User: My target is a HEPN domain-containing protein from Pseudoalteromonas: MISSQKQPHSDLLYLDQALSPWQSNIMQGNYAFEQGALLEARDKYLLAKTLADHLLQQFLYAQINNTVIHAIEHCIPALVVASHNLADTYIAMQQPENACKWLCEVHLTLSSLIKHTHYDIQKVSKHHYIKTSSELVSFARRYHFLPELIEQVNFCLCSKDSTNSLLH

My starting minibinder is: MSEEQKQQFRGVVALVAKAQNATDEQLERLLDMVDEKLARDDFGEADVREIVQFIVDVRGPSPADAQRMFDLFKFARYLLFGR

Predicted structure:
Amino acid sequence: MISSQKQPHSDLLYLDQALSPWQSNIMQGNYAFEQGALLEARDKYLLAKTLADHLLQQFLYAQINNTVIHAIEHCIPALVVASHNLADTYIAMQQPENACKWLCEVHLTLSSLIKHTHYDIQKVSKHHYIKTSSELVSFARRYHFLPELIEQVNFCLCSKDSTNSLLH
Amino acid sequence: MSEEQKQQFRGVVALVAKAQNATDEQLERLLDMVDEKLARDDFGEADVREIVQFIVDVRGPSPADAQRMFDLFKFARYLLFGR
Repeated sequence: MISSQKQPHSDLLYLDQALSPWQSNIMQGNYAFEQGALLEARDKYLLAKTLADHLLQQFLYAQINNTVIHAIEHCIPALVVASHNLADTYIAMQQPENACKWLCEVHLTLSSLIKHTHYDIQKVSKHHYIKTSSELVSFARRYHFLPELIEQVNFCLCSKDSTNSLLH
Repeated sequence: MSEEQKQQFRGVVALVAKAQNATDEQLERLLDMVDEKLARDDFGEADVREIVQFIVDVRGPSPADAQRMFDLFKFARYLLFGR
């Protein structure tokens, strides 16, 4: 019910504190993007992505507990949003090669995570995997005339082996 | 450094410690240490190393886990405090 070893508000407190800088940098990036200050938008979105990535990596290697699960559930969408906003910024800067890099990077991360054994982690990962796939498809449609990028997208979408997920 | 920024850094440390199954007593001791360090104007990389070492000493994560904590806390310090 509501009684657990770790009260929900204490996990939520630390999650809110830890992800507040992510939120601030996303909002500052959004403002900069709207003002056409694309270098600033890029820098803010990159800071947000880097924080989300560090947090996610910390928790993916931790022994599963309720705090780890809750943290991963918040870090996955944070990473996806920041990565997609960063890619949108590179597109606006007329640098689709960099946009492609970041779209593929986050997709490969999710490709690995959809094979996670824990149900809650697998569920959030699959939900966001659909979003990263859709974003890559949209990118490929936009840049269909750049065969090097299309090849990179197709490789990313058709990857059967996210390096850590296909154990044999 | 604003009090809000100190609380954000404190939250990163607390979340990592809870992920490492720190007891409530261990977490309270860690956060007291973090609060004392953040009260100093010269909070720096050596302080981050001591925070990581505290978690390593209490919970015993692998060297790779310790490096990830160090990288995270160092980045959080840079992001929040500009250095």

How does it sit?

Expert: Every structure and binding outcome here is computed, not measured. The binder docks through helices 1 and 4. On helix 1, its Leu15 nestles against target Tyr14, Leu15 and Phe59. On helix 4, its Leu72, Phe75 and Leu79 cover a largely hydrophobic strip including target Leu47, Leu51, His54 and Leu55.

User: L15Q and L72Q replace two of those binder leucines. Would trading the starting design for this one improve predicted binding?

Expert: No, a large setback, with no reliable bound arrangement. Polar amides probably suit these greasy patches poorly, though neither swap is isolated. The start remains the working design.

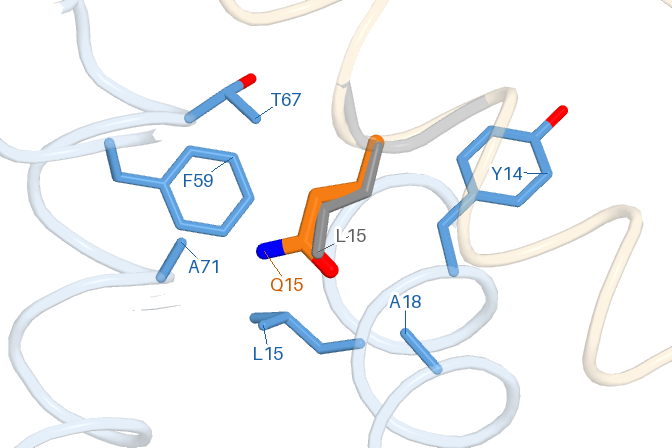
L15Q overlaid on the earlier pose, old side chain gray and new orange, with target Tyr14, Leu15 and Phe59 in blue. Dashes in these pictures mark polar contacts in a single prediction; the text counts only contacts that most of the models share.

User: Binder Gln8 touches target Gln17 and Pro21 and hydrogen-bonds to Ser20; binder Leu79 meets target Pro21, Leu47 and Leu51. With Q8N and L79V, is the modelled complex more or less stable?

Expert: About equally stable, so neither is kept. Asparagine preserves the hydrogen bond, which may explain its tolerance, while the shorter valine only grazes the target.

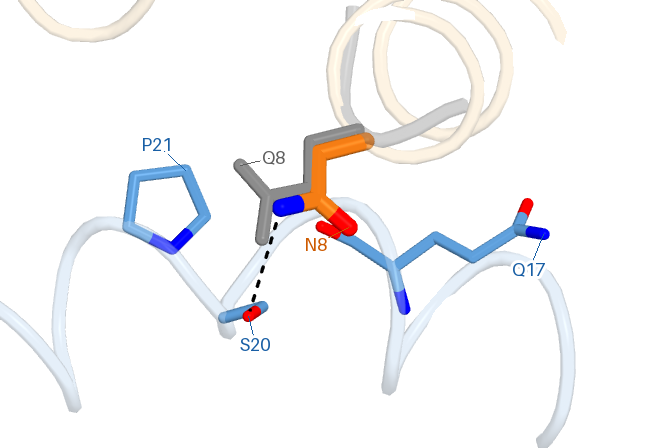
Q8N beside target Gln17, Ser20 and Pro21.

User: Binder Gly11 skims target Tyr14, Gln17 and Ala18, and binder Leu72 rests on target His54, Leu55 and Gln58. Are G11Y and L72R a help, a hindrance, or neither?

Expert: A major predicted hindrance, leaving no trustworthy docking. Tyrosine may crowd a tight gap, arginine may bury a charge, or both.

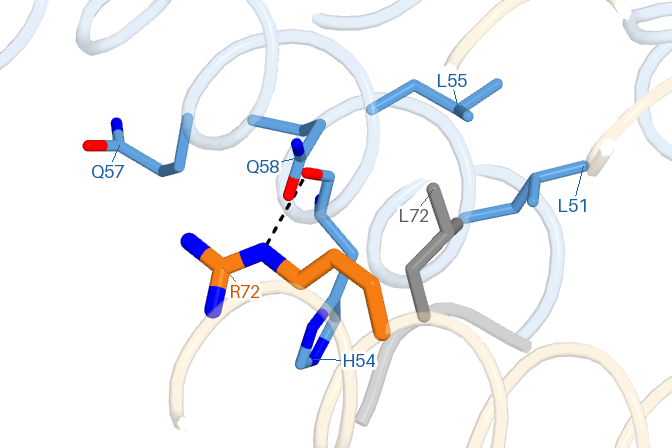
L72R near target His54, Leu55 and Gln58.

User: Binder Ala19 touches target Phe59 and makes a backbone hydrogen bond to target Asn65. Binder Asp71 brushes target His54. Is binding better after A19G and D71E?

Expert: Better, yes, in the prediction, and this becomes the working design. Glycine keeps the hydrogen bond but gives up the packing, glutamate still only brushes the histidine, and binder Gln8 leaves target Gln17. These contacts don't explain the gain.

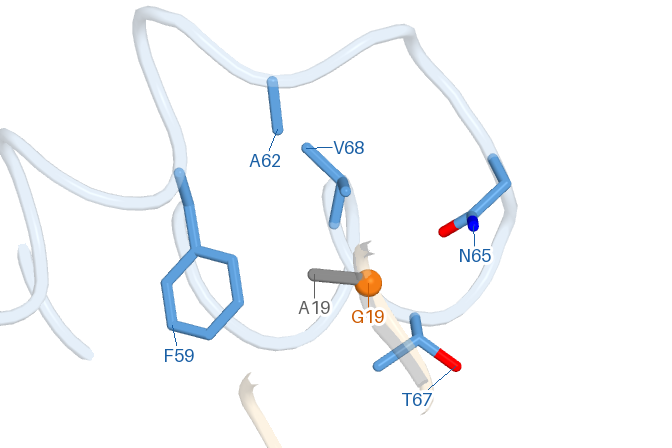
A19G beside target Phe59, Ala62 and Asn65.

User: Binder Phe75 lies across target Leu47, Thr50, Leu51 and His54, while binder Tyr78 just reaches target Leu47. With F75S and Y78F, is binding tightened or loosened?

Expert: Loosened, by the look of the model. Serine keeps only target His54, and binder Leu27 loses its contact with target Tyr14. The new Phe78 settles against target Leu47, but apparently cannot replace the broad coverage of the missing ring.

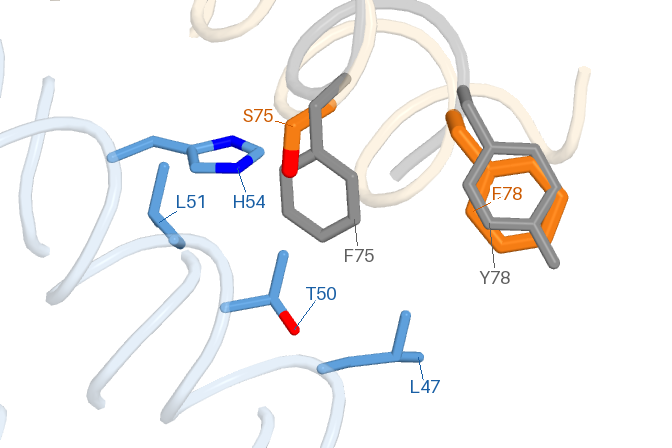
F75S and Y78F with target Leu47, Thr50, Leu51 and His54.

User: Binder Gln8 now contacts target Ser20 and Pro21, and binder Gly11 still skims the surface nearby. Would Q8L with G11M improve on the working design?

Expert: No, a large predicted setback. Leucine meets target Gln17, Ser20 and Pro21 without the hydrogen bond, and methionine presses on target Tyr14 and Gln17. The lost bond or crowding could outweigh the added packing.

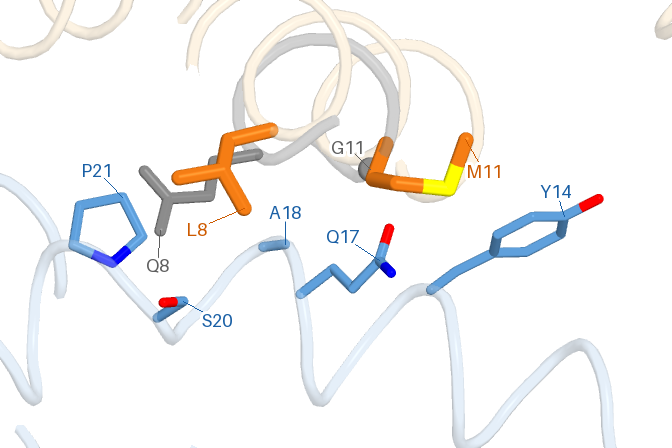
Q8L and G11M facing target Tyr14, Gln17, Ser20 and Pro21.

User: Binder Leu31, on helix 2, leans on target Tyr14. If L31V goes in with Q8F, replacing that same glutamine, is the complex more or less stable?

Expert: Less stable, as computed. Phenylalanine trades target Ser20 for Ala18 and Leu51, keeping Pro21, and valine makes no lasting contact. Binder Gln7 also loses its hydrogen bond to target Gln17, so several losses may add up.

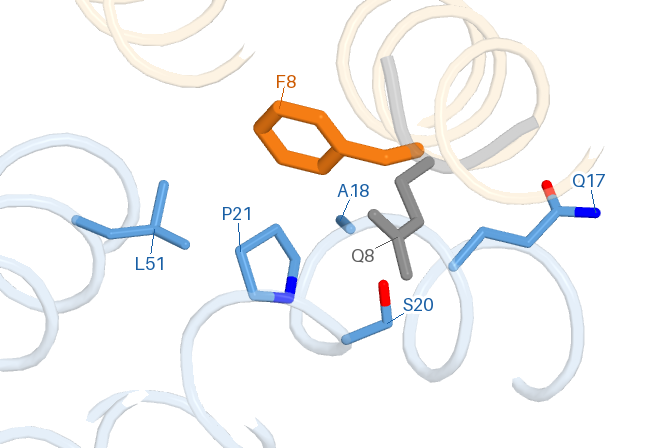
Q8F among target Ala18, Ser20, Pro21 and Leu51.

User: Binder Glu71 and Tyr78 lightly touch target His54 and Leu47, respectively. What is your verdict on E71N with Y78P?

Expert: A severe hindrance to predicted binding. Asparagine still grazes the histidine, but proline has no stable partner, and binder Leu15 and Leu27 lose target Phe59 and Tyr14, respectively. Proline lacks a backbone NH and plausibly distorts helix 4.

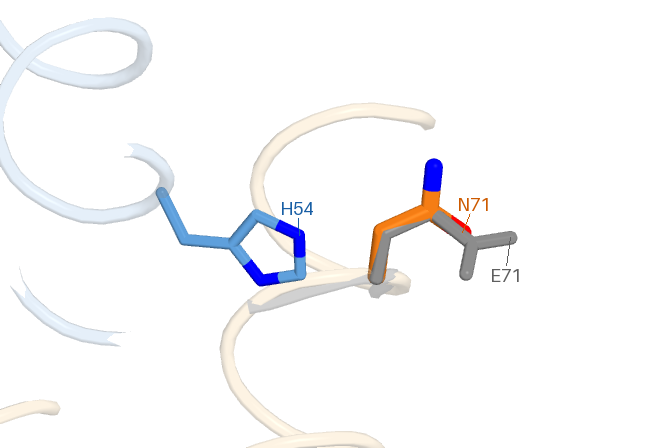
E71N next to target His54.

User: Binder Lys18 forms a salt bridge with target Asp11, lies against target Tyr14 and Thr67, and has a backbone hydrogen bond to target Asn65. Binder Leu80 touches target Pro21. Is binding better after K18R and L80K?

Expert: No, it is predicted to be far worse, with no dependable placement. Arginine's broader tip may fit badly, or lysine's charge may be unwelcome against the nonpolar proline.

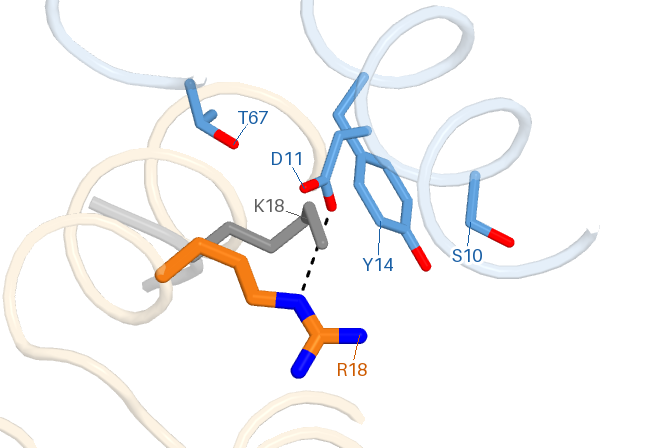
K18R near target Asp11, Tyr14 and Thr67.

User: Binder Ala14 sits on target Tyr14, and binder Phe75 spans the hydrophobic strip. Do A14L and F75D tighten or loosen binding?

Expert: They loosen it greatly in the model. Leucine keeps alanine's partner, while aspartate hydrogen-bonds to target His54 but abandons the ring's packing. As with serine there, uncovering the target's leucines is a likely cost.

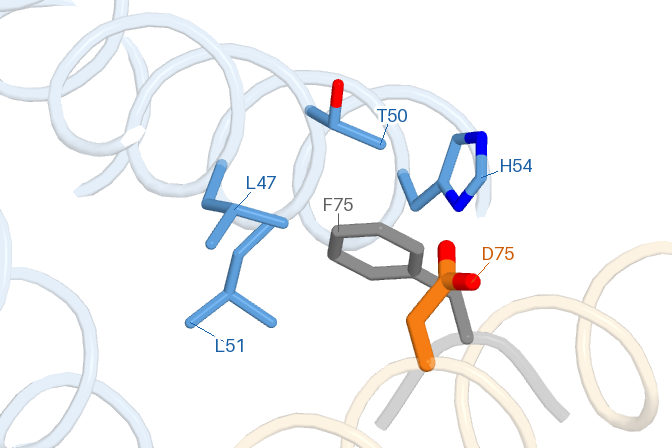
F75D opposite target Leu47, Thr50, Leu51 and His54.

User: On helix 4, binder Asp65 grazes target Gln58 and Tyr61, and binder Ala76 has no consistent contact. Would D65Q with A76V be an improvement?

Expert: Yes, a large predicted improvement, and both join the working design. Glutamine hydrogen-bonds to the backbone of target Tyr61, and valine just reaches target Leu51. Binder Leu15 and Asn21 gain packing against target Thr67 and Asn65, respectively. The whole binder may seat more snugly, though neither swap can claim the credit alone.

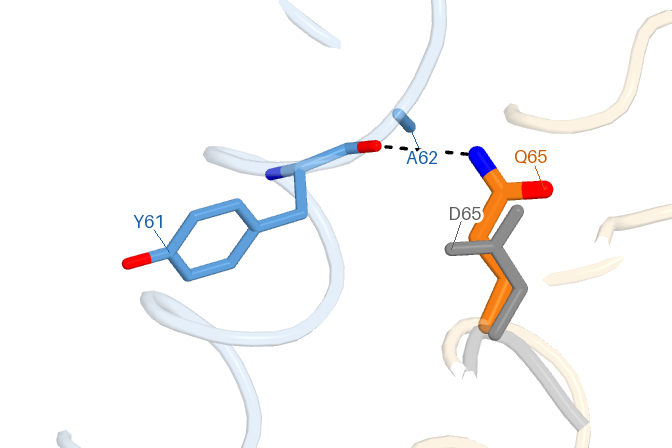
D65Q beside target Tyr61 and Ala62.

User: Binder Leu15 now touches target Tyr14, Leu15, Phe59 and Thr67; binder Gln20 skirts target Gln58, Ala62 and Asn65. Would L15A and Q20F make the complex more or less stable?

Expert: Much less stable, by prediction. Both new side chains make only glancing contacts. Alanine probably leaves a hydrophobic hollow unfilled, and phenylalanine offers little in return.

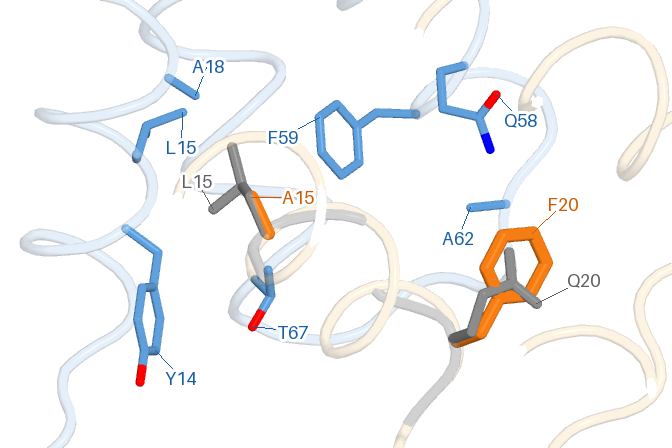
L15A and Q20F with target Tyr14, Gln58, Phe59 and Thr67.

User: Binder Gln8 bonds to target Ser20, and binder Gly19 to target Asn65. Do Q8M and G19L help or hinder?

Expert: They strongly hinder modelled binding. Methionine keeps the packing but drops the hydrogen bond. Leucine reaches target Phe59, Ala62 and Val68, yet binder Lys18 loses target Asn65 and Thr67, suggesting that the bulk wedges this end of helix 1 away.

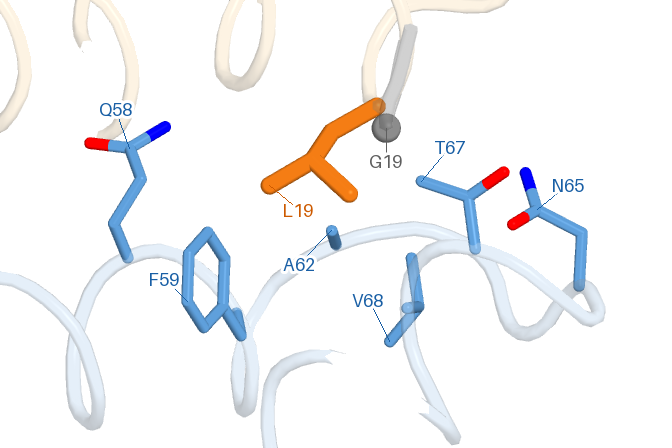
G19L among target Phe59, Ala62, Asn65 and Val68.

User: Binder Val12 rests on target Ala18, and binder Gln65 bonds to target Tyr61. Is binding better after V12T and Q65D?

Expert: No, it is expected to be far worse. Threonine only skims target Ala18 and Leu55, and aspartate loses the hydrogen bond. A hydroxyl in a nonpolar spot may be costly, but this pair doesn't separate the effects.

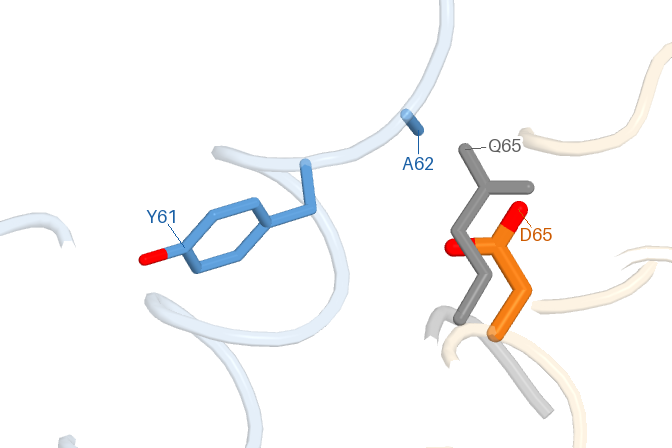
Q65D beside target Tyr61 and Ala62.

User: Binder Ala14 contacts target Tyr14, and binder Glu71 brushes target His54. With A14M and E71T, is binding tightened or loosened?

Expert: Sharply loosened, the prediction says. Both positions keep their partners, but binder Leu15 loses target Thr67 and binder Leu31 loses target Tyr14. Methionine may disturb its neighbors, or threonine, a poorer helix former, may unsettle helix 4.

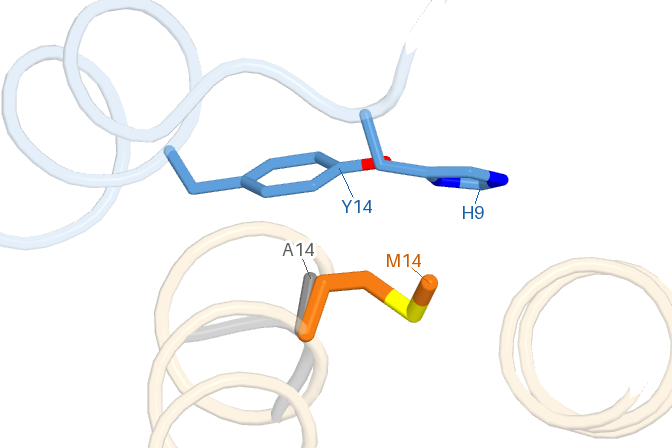
A14M near target His9 and Tyr14.

User: Binder Lys18 pairs with target Asp11, and binder Gln65 with target Tyr61. Would a design with K18L and Q65D improve binding?

Expert: No, it is a lateral change in predicted binding, and isn't kept. Leucine retains lysine's packing and backbone bond without the salt bridge, and aspartate again loses its hydrogen bond. Neither lost interaction looks essential, unless leucine offsets a cost. That points suspicion toward V12T in the earlier pair.

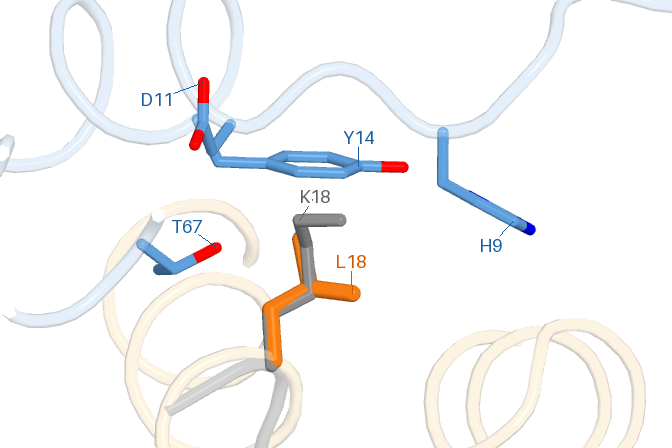
K18L with target Asp11, Tyr14 and Thr67.

User: Binder Gln7 hydrogen-bonds to target Gln17, which binder Gly11 grazes. With Q7S and G11S, is the complex more or less stable?

Expert: About equally stable as modelled, so the working design stands. Binder Ser7 keeps the bond, and Ser11 fits against target Tyr14, Gln17 and Ala18. Binder Leu15 loses target Phe59 and Thr67, perhaps cancelling any gain.

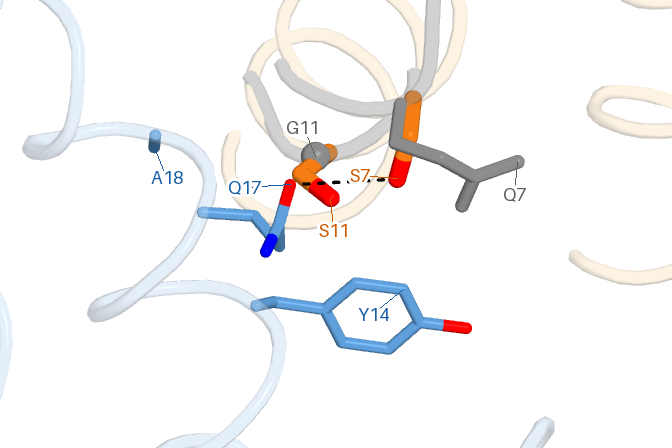
G11S and Q7S facing target Tyr14, Gln17 and Ala18.

User: Which design is best overall?

Expert: The one carrying A19G, D65Q, D71E and A76V, with a confidently modelled interface and far better predicted binding than the start: MSEEQKQQFRGVVALVAKGQNATDEQLERLLDMVDEKLARDDFGEADVREIVQFIVDVRGPSPAQAQRMFELFKFVRYLLFGR

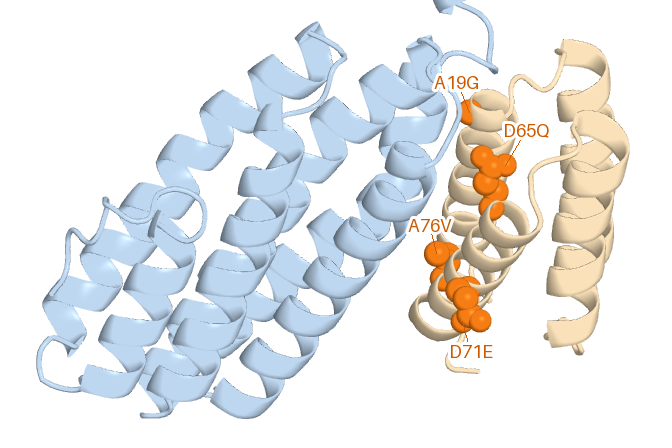
The final complex, target pale blue and binder pale orange, with side chains changed from the start as orange spheres.

User: What does this target want from a binder?

Expert: Since the swaps come in pairs, lessons about single positions are inferences. The predictions favor hydrophobic anchors: binder Leu15 against target Tyr14 and Phe59, binder Val12 on target Ala18, and binder Leu72 and Phe75 along the target's strip from Leu47 to Leu55.

Around these, they favor small binder residues at 11, 14 and 19, an amide at 8 to bond with target Ser20, and binder Gln65 together with Val76. At binder position 18, fit seems to matter more than charge. They disfavor shrunken, polar or charged anchors, proline within helix 4, and added bulk where helix 1 already lies close to the target.